# Tuning a nanobody against an EF-Tu-like domain

The target is a translation elongation factor EFTu-like domain-containing protein, and the sequence used here may be a single domain of it. The site spans several strands and their neighbouring loops, a surface rich in histidine that mixes nonpolar and acidic side chains.

Target sequence: MESWEEEIGQVDHFYSHAHIAGIWLKNGKLKLGDRVHIKGHTTDFEETVTSMQVEHMDVREAKPGMHVGIPVHDKVREHDRVFIIHQ

Starting nanobody (VHH): EVQLVESGGGLVQPGGSLRLSCAASGFTFSNYVMSWVRQAPGKGLEWVATIRADGVHKYYVDSVKGRFTISRDNAKKSLYLQMNSLRAEDTAVYYCARIGIGSGPDNDFDLIDHRGQGTLVTVSS

In silico complex, binder last:
């Protein structure tokens, strides 16, 4: 099986107490259950999108132009790049 | 509709322990990041602990690390806070908070889309 990554946006904020990444989507479509790879100078990990909200509403997908919040297991920083992992 | 009901607060001596519980209803509890937050008399709201929906990933403010344990039981729709080695400065009303994941507010507390009435913990000194 081959995988490839599509860059879809970047982190614009980390809510350190709730441990949530705020992500600005620029390209592509992010869906519940997607596997993402977050990469930056101090950041390099994969995360499964287990929940996703836009404007405090649960959504199954988010489109370019949206600010999306997802839980993350490690710290992220502003401008970290976000990729969907396609299999 | 969405309801969060905290219990287990009370009066306890320094060094003692309490276990707080939160009963959730009106939403799919297993989909949400949950937190405990507290408010000491005359003070602002303070984060205590956060737990992801999987029940495994847990995060604590420095002042409670090693003393408090957050946990959840998704089958019972319940959130817990085990508080050990309590100190006078832990005196506060403790709130169960549902975390609404959204776009970038400047204030982390804006992520709290519902919270309960609170339960009072008093640590006598």
């Amino acid at each position: 099986m081959e995988s490839w990554e599509e860059e879809i946006g970047q982190v614009d904020h980390f809510y350190s107490h709730a441990h949530i990444a705020g992500i600005w989507l620029k390209n592509g479509k992010l869906k519940l259950g997607d596997r993402v790879h977050i990469k930056g100078h101090t950041t390099d990990f994969e995360e499964t999108v287990t929940s996703m909200q836009v404007e405090h509403m649960d959504v199954r997908e988010a489109k370019p132009g949206m600010h999306v919040g997802i839980p993350v297991h490690d710290k992220v920083r502003e401008h970290d790049r976000v990729f969907i992992i396609h299999q | 509709e969405v309801q969060l009901v905290e219990s287990g607060g009370g009066l306890v001596q320094p060094g003692g322990s309490l276990r707080l519980s939160c009963a959730a209803s009106g939403f799919t509890f297993s989909n949400y990041v949950m937190s405990w937050v507290r408010q000491a008399p005359g003070k602002g709201l303070e984060w205590v602990a956060t737990i992801r929906a999987d029940g495994v990933h847990k995060y604590y403010v420095d002042s409670v690390k090693g003393r408090f344990t957050i946990s959840r039981d998704n089958a019972k729709k319940s959130l817990y806070l085990q508080m050990n080695s309590l100190r006078a400065e832990d005196t506060a009303v403790y709130y169960c908070a549902r975390i609404g994941i959204g776009s970038g507010p400047d204030n982390d507390f804006d992520l709290i889309d519902h919270r309960g009435q609170g339960t009072l913990v008093t640590v006598s000194s």

All structures and binding outcomes here come from computation, not measurement. Numbering runs sequentially along each chain, without an antibody scheme.

In the starting model, the binder's CDR2 lies against target His17, Ala18 and His19, while CDR1 meets target Asp58 and Pro71. CDR3 reaches target Tyr15, Ile20, Gln53 and Gly69. Each round mutates the incumbent, the best design so far, and is judged against it.

## Round 1: Tyr59Gln + Asp108Thr

Tyr59Gln + Asp108Thr is predicted to be very harmful. In the incumbent, CDR2 Tyr59 rests on target His19, while CDR3 Asp108 lies against target Tyr15 and hydrogen-bonds to His17. The mutant cannot be placed reliably on the target, and this round cannot separate the effects of the two mutations.

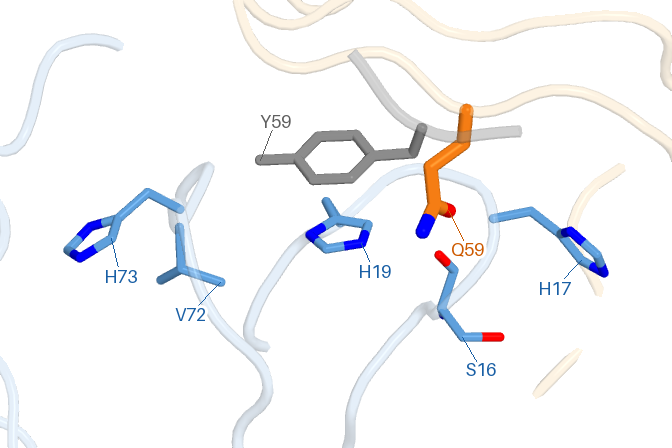
Tyr59Gln, with the old side chain in gray, the new one in orange, and target residues including His19 and His73 in blue. Here and below, any dashes link polar atoms that lie close in one sampled model; the description keeps to bonds found in a majority of the models.

## Round 2: Leu111Pro

The prediction for Leu111Pro in CDR3 is that it is strongly harmful. Leucine sits against target Tyr15, and with proline no dependable binding mode emerges. Proline may both remove nonpolar contact and distort the loop.

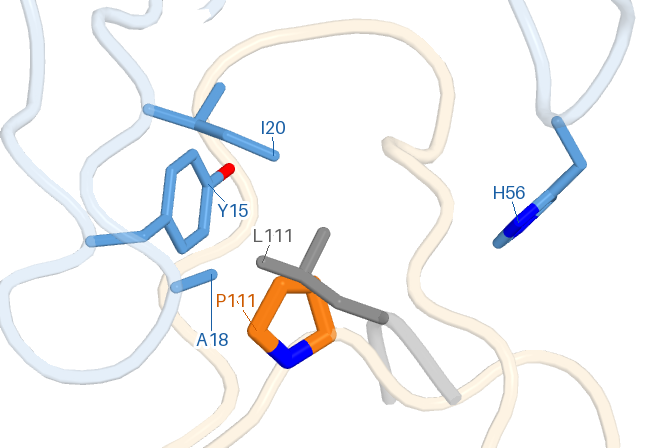
Leu111Pro beside target Tyr15, Ala18 and Ile20.

## Round 3: Asp108Ile

Asp108Ile is also predicted to be very harmful. An isoleucine side chain cannot replace aspartate's hydrogen bond to target His17. The mutant's placement is uncertain, so a need for a polar group here is only an inference.

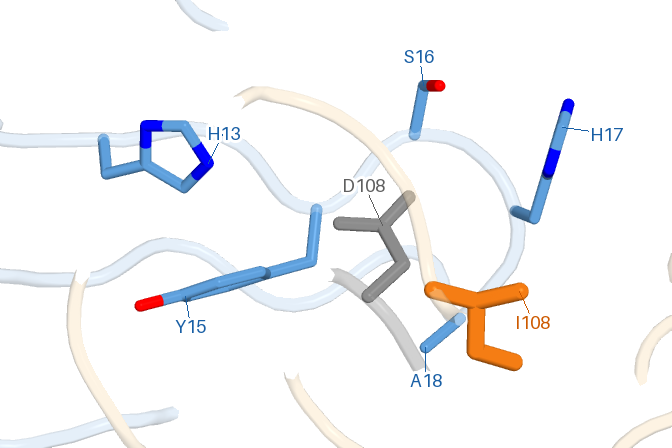
Asp108Ile beside target Tyr15, Ser16 and His17.

## Round 4: His57Leu + Tyr59Arg

Together, His57Leu + Tyr59Arg are predicted to be severely harmful. Binder His57 in CDR2 only grazes target His73, whereas Tyr59 leans on target His19. Losing the tyrosine ring may matter, but there is no trustworthy complex to inspect and neither mutation is isolated. The starting design remains the incumbent.

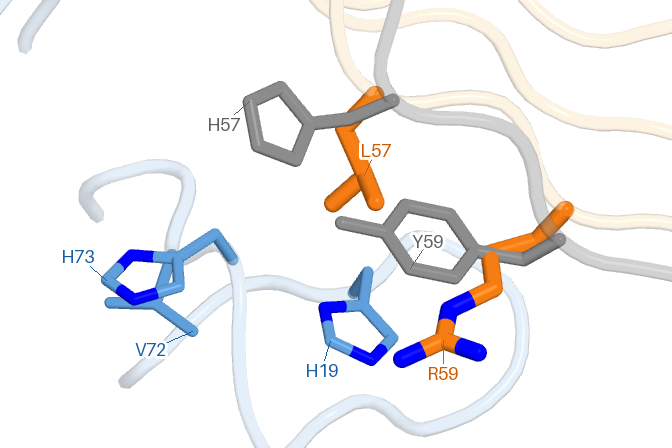
His57Leu + Tyr59Arg near target His19, Val72 and His73.

## Round 5: Arg52Leu

Arg52Leu is predicted to be helpful and is carried forward. The CDR2 arginine forms a salt bridge with target Glu47 and touches Pro71; leucine gives up both and settles against target His73. Elsewhere, binder Tyr59 gains a hydrogen bond to the His73 backbone, binder Ile99 meets target Ala18, and binder Leu111 reaches target Ile20.

The shorter, nonpolar side chain may let the surfaces fit more closely. A surface salt bridge can be worth little, since both charges must shed water to form it.

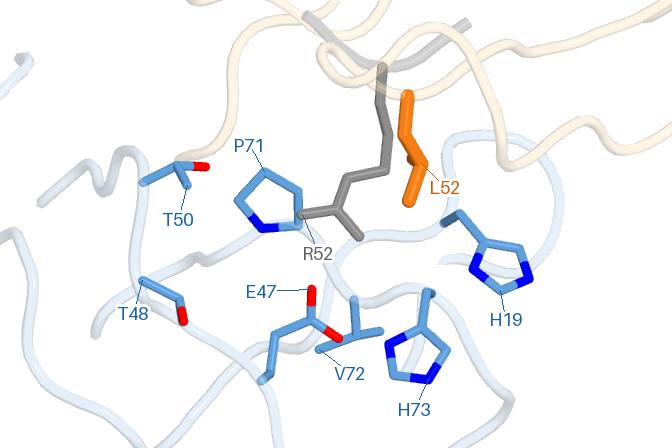
Arg52Leu among target Glu47, Pro71 and His73.

## Round 6: Ile101Phe + Pro105Ser

Ile101Phe + Pro105Ser, both in CDR3, are predicted to be very helpful, and they join Arg52Leu in the incumbent. Phe101 keeps isoleucine's contacts with target Ile20 and Gln53, including the hydrogen bond from its own backbone to Gln53. It also spreads over target Ser51, Met52, Gly69 and Pro71, and bonds backbone to backbone with Gly69. Ser105 retains a backbone hydrogen bond to target Tyr15 but loses proline's packing there.

Glycine has no side chain, so target Gly69 plausibly leaves room for a ring to lie on the strands. The gain nevertheless belongs to the pair.

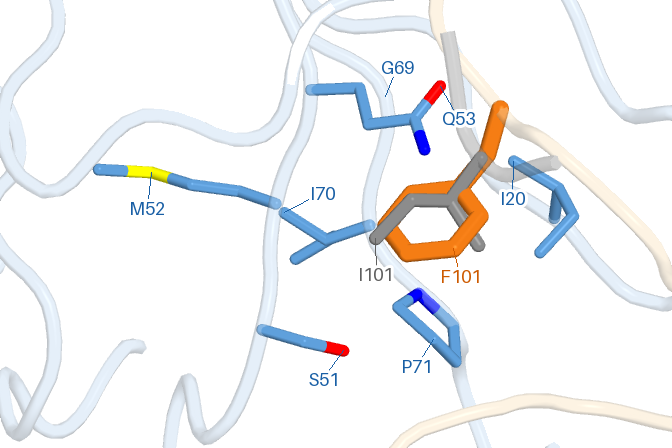
Ile101Phe with target Ile20, Ser51, Gln53, Gly69 and Pro71.

## Round 7: Gly102Tyr + Ser103Thr

Gly102Tyr + Ser103Thr is predicted to be harmless but no improvement, so the incumbent stays. The original CDR3 residues only brush the target around Tyr15, Gln53 and His56, as do their replacements. The added bulk seems to find nothing to grip.

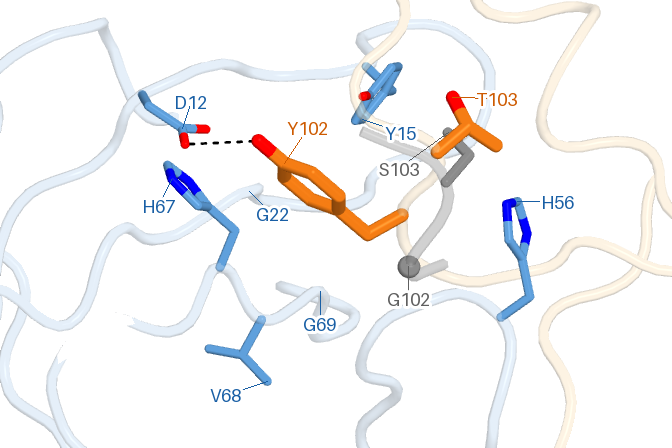
Gly102Tyr + Ser103Thr near target Tyr15, His56 and His67.

## Round 8: Leu111Gly

Leu111Gly comes out as highly harmful in the prediction. Leucine touches target Tyr15 and Ile20, while glycine holds no lasting contact. Other contacts shift too: binder Trp47 leaves target Ala18, and binder Phe101 trades target Ser51 and Met52 for Tyr15 and Gly22. Removing the side chain probably uncovers a nonpolar patch and may loosen CDR3.

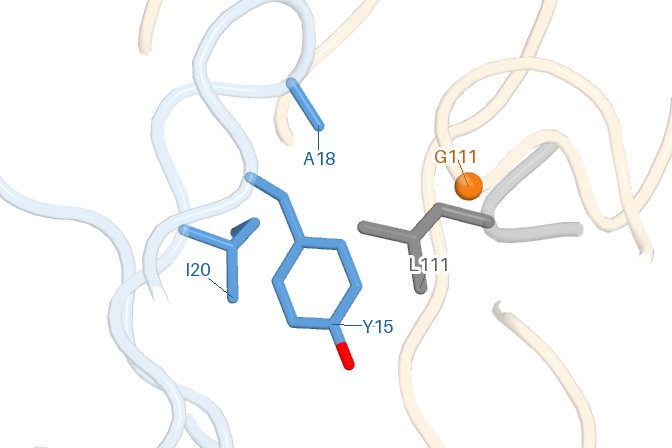
Leu111Gly facing target Tyr15, Ala18 and Ile20.

## Round 9: Asp108Thr

On its own, Asp108Thr is predicted to be harmless, with no gain, and is not kept. Aspartate lies against target Tyr15 and His17 and hydrogen-bonds to the backbone of Ser16 and His17. Threonine stays against His17 and bonds to the target backbone at Ala18 instead.

Set beside isoleucine in round 3, this suggests that hydrogen bonding matters more here than charge. It also casts suspicion on Tyr59Gln in round 1, although the incumbent has changed since both rounds.

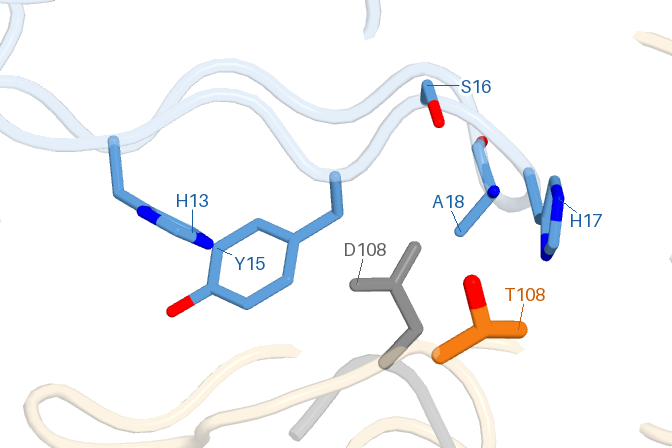
Asp108Thr alongside target Tyr15, Ser16, His17 and Ala18.

## Round 10: Phe101Pro + Asn107Asp

Phe101Pro + Asn107Asp is predicted to be very harmful. Proline touches only target Gln53 and Gly69, losing the rest of phenylalanine's footprint and its backbone hydrogen bonds. CDR3 position 107 scarcely reaches target Tyr15 in either form, making position 101 the likelier cause, though it is not isolated here.

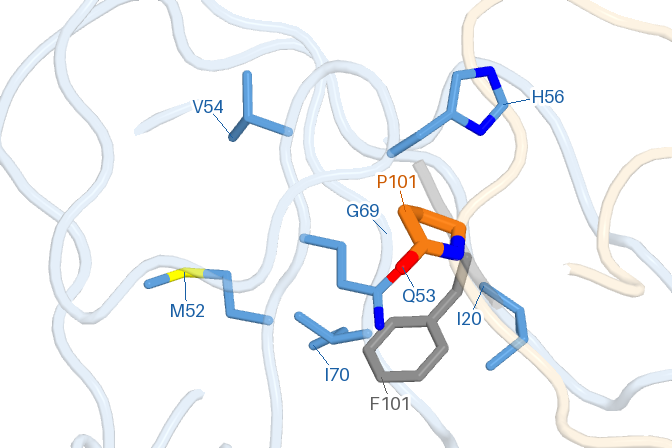
Phe101Pro next to target Ile20, Gln53 and Gly69.

## Round 11: Phe101Asp

A strongly harmful effect is predicted for Phe101Asp. The backbone hydrogen bond to target Gln53 survives, but the one to Gly69 goes, and packing shrinks to those residues. Beyond losing the ring, the binder probably pays for placing a charge on a largely nonpolar surface.

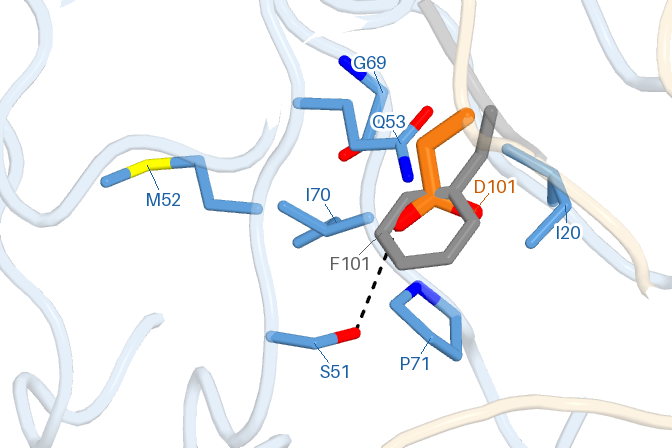
Phe101Asp with target Ile20, Gln53, Gly69 and Pro71.

## Round 12: Tyr59Phe

Tyr59Phe is predicted to be neutral, and the incumbent keeps tyrosine. Phenylalanine loses the hydrogen bond to the target His73 backbone, but rests against both His19 and His73. The ring appears to matter more than the hydroxyl, which fits the poor showing of the pairs containing glutamine or arginine here.

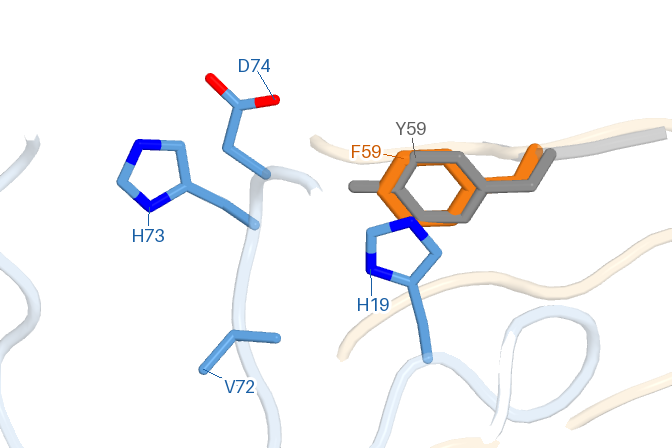
Tyr59Phe beside target His19 and His73.

## Round 13: Phe101Ser

Phe101Ser is predicted to be harmful, though less so than Phe101Asp. Of the ring's broad packing, only the contact with target Gly69 remains. Serine does keep the backbone hydrogen bond to target Gln53 and bonds to the Gly69 backbone, while binder Asp113 gains a hydrogen bond to Gln53. These bonds and the absence of a charge may soften the loss.

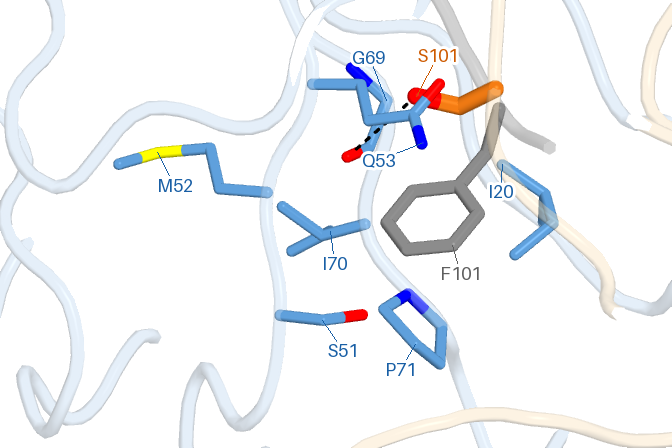
Phe101Ser near target Ile20, Gln53 and Gly69.

## Round 14: Leu52Ser + Leu111Asn

For Leu52Ser + Leu111Asn, the predicted effect is harmful. Ser52 fails to maintain leucine's contact with target His73, and Asn111 keeps target Tyr15 but loses Ile20. Both mutations exchange a nonpolar side chain for a polar one, and either could account for the decline.

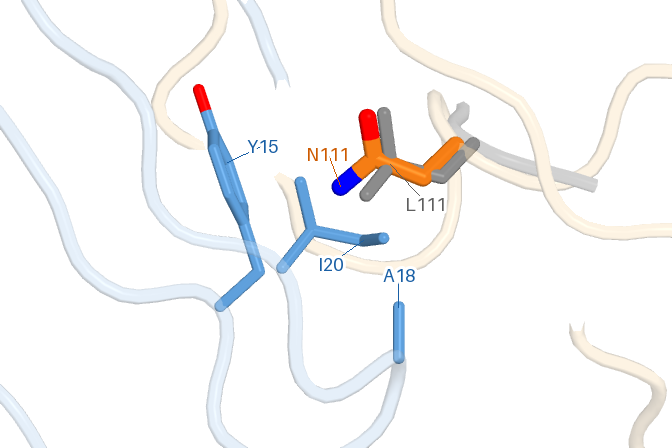
Leu111Asn facing target Tyr15, Ala18 and Ile20.

## Round 15: Thr50Tyr + Phe101His

Thr50Tyr + Phe101His is predicted to be severely harmful. In the incumbent, CDR2 Thr50 hydrogen-bonds to the target His17 backbone and touches Ala18, while Phe101 covers the strands around target Gly69. The mutant adopts no convincing bound arrangement. Tyrosine may be too bulky and histidine too polar, but their effects cannot be told apart.

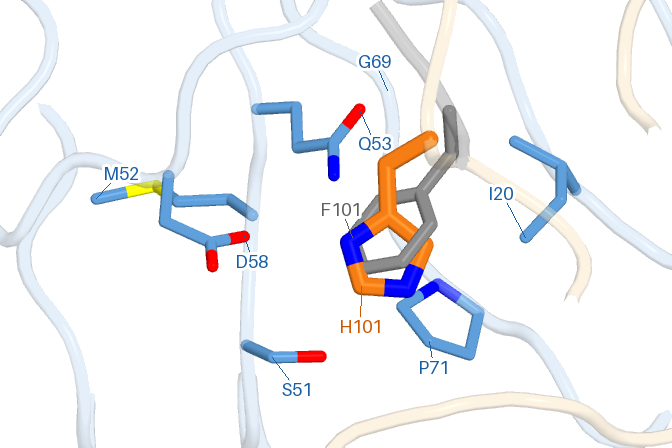
Phe101His among target Ile20, Gln53, Gly69 and Pro71.

## Round 16: Gly104Ile

Gly104Ile is predicted to be helpful and becomes part of the incumbent. The CDR3 glycine merely skims target Tyr15, whereas isoleucine lies against the target's strand residues Asp12 and His67. Binder Phe101 also shifts, leaving target Ser51, Met52 and Pro71 for Tyr15 and Gly22 and bonding backbone to backbone with His56.

Similar shifts accompany the losses in rounds 8 and 14, so the new surface covered by isoleucine is the more plausible source of the gain.

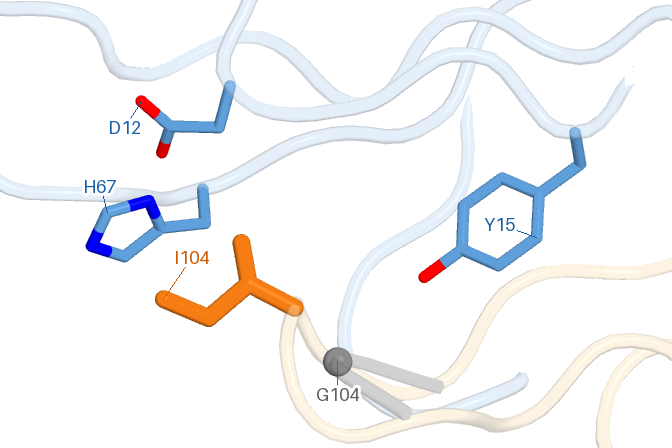
Gly104Ile with target Asp12, Tyr15 and His67.

## Round 17: Phe101Pro

Made alone, Phe101Pro is predicted to be very harmful. Proline loses phenylalanine's packing against target Tyr15, Gly22 and Val68 and its backbone hydrogen bond with His56. Yet it keeps target Gln53 and Gly69 and picks up Ile20, Ser51, Met52 and Ile70, so the contacts do not fully explain so large a drop. Proline's rigid backbone, missing amide hydrogen and lack of an aromatic face may all contribute.

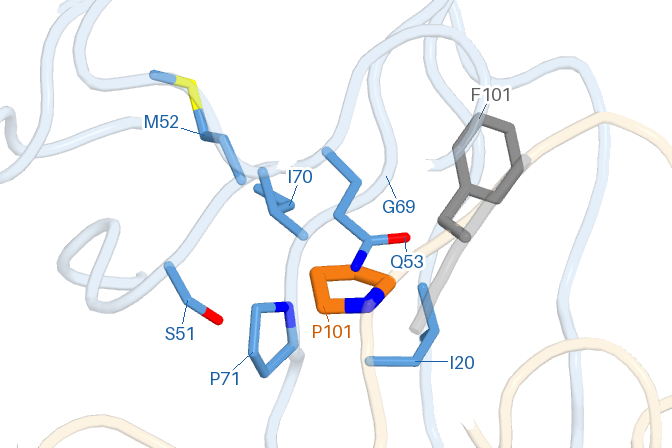
Phe101Pro among target Ile20, Ser51, Met52, Gln53 and Gly69.

## The resulting design

The best design overall is the incumbent from round 16, carrying Arg52Leu + Ile101Phe + Gly104Ile + Pro105Ser. It is predicted to bind far better than the starting nanobody, and its interface is modelled with confidence.

Final sequence: EVQLVESGGGLVQPGGSLRLSCAASGFTFSNYVMSWVRQAPGKGLEWVATILADGVHKYYVDSVKGRFTISRDNAKKSLYLQMNSLRAEDTAVYYCARIGFGSISDNDFDLIDHRGQGTLVTVSS

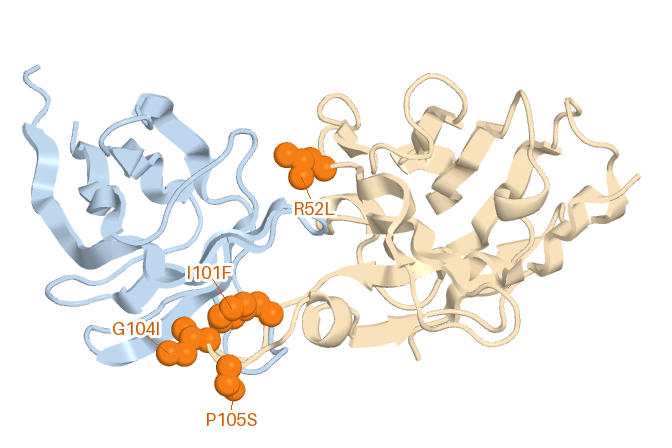
The whole final complex, with the target in pale blue, the binder in pale orange and the side chains that differ from the start as orange spheres.

## What this target wants from a binder

The predictions favor a CDR3 that covers the target's strands with nonpolar side chains. Phenylalanine is the preferred residue among those tried at binder position 101, lying over target Tyr15, Gly22 and Gly69 while its backbone bonds to Gln53 and His56. Binder Leu111 suits the patch formed by target Tyr15, Ala18 and Ile20, and binder Ile104 extends the interface to target Asp12 and His67.

At the histidine-bearing loops, the predictions favor leucine at binder position 52, against target His73, and tyrosine or phenylalanine at 59, against target His19. Binder position 108 appears to need a side chain that can hydrogen-bond near target His17, such as aspartate or threonine. Binder Thr50 bonds to the same loop and is sensible to retain, though it is never mutated alone.

They argue against proline, aspartate or serine at binder position 101, proline or glycine at 111, and isoleucine at 108. Removing the ring at 59 looks risky on the evidence of paired mutations, and the extra bulk tried at 102 and 103 brings no predicted benefit.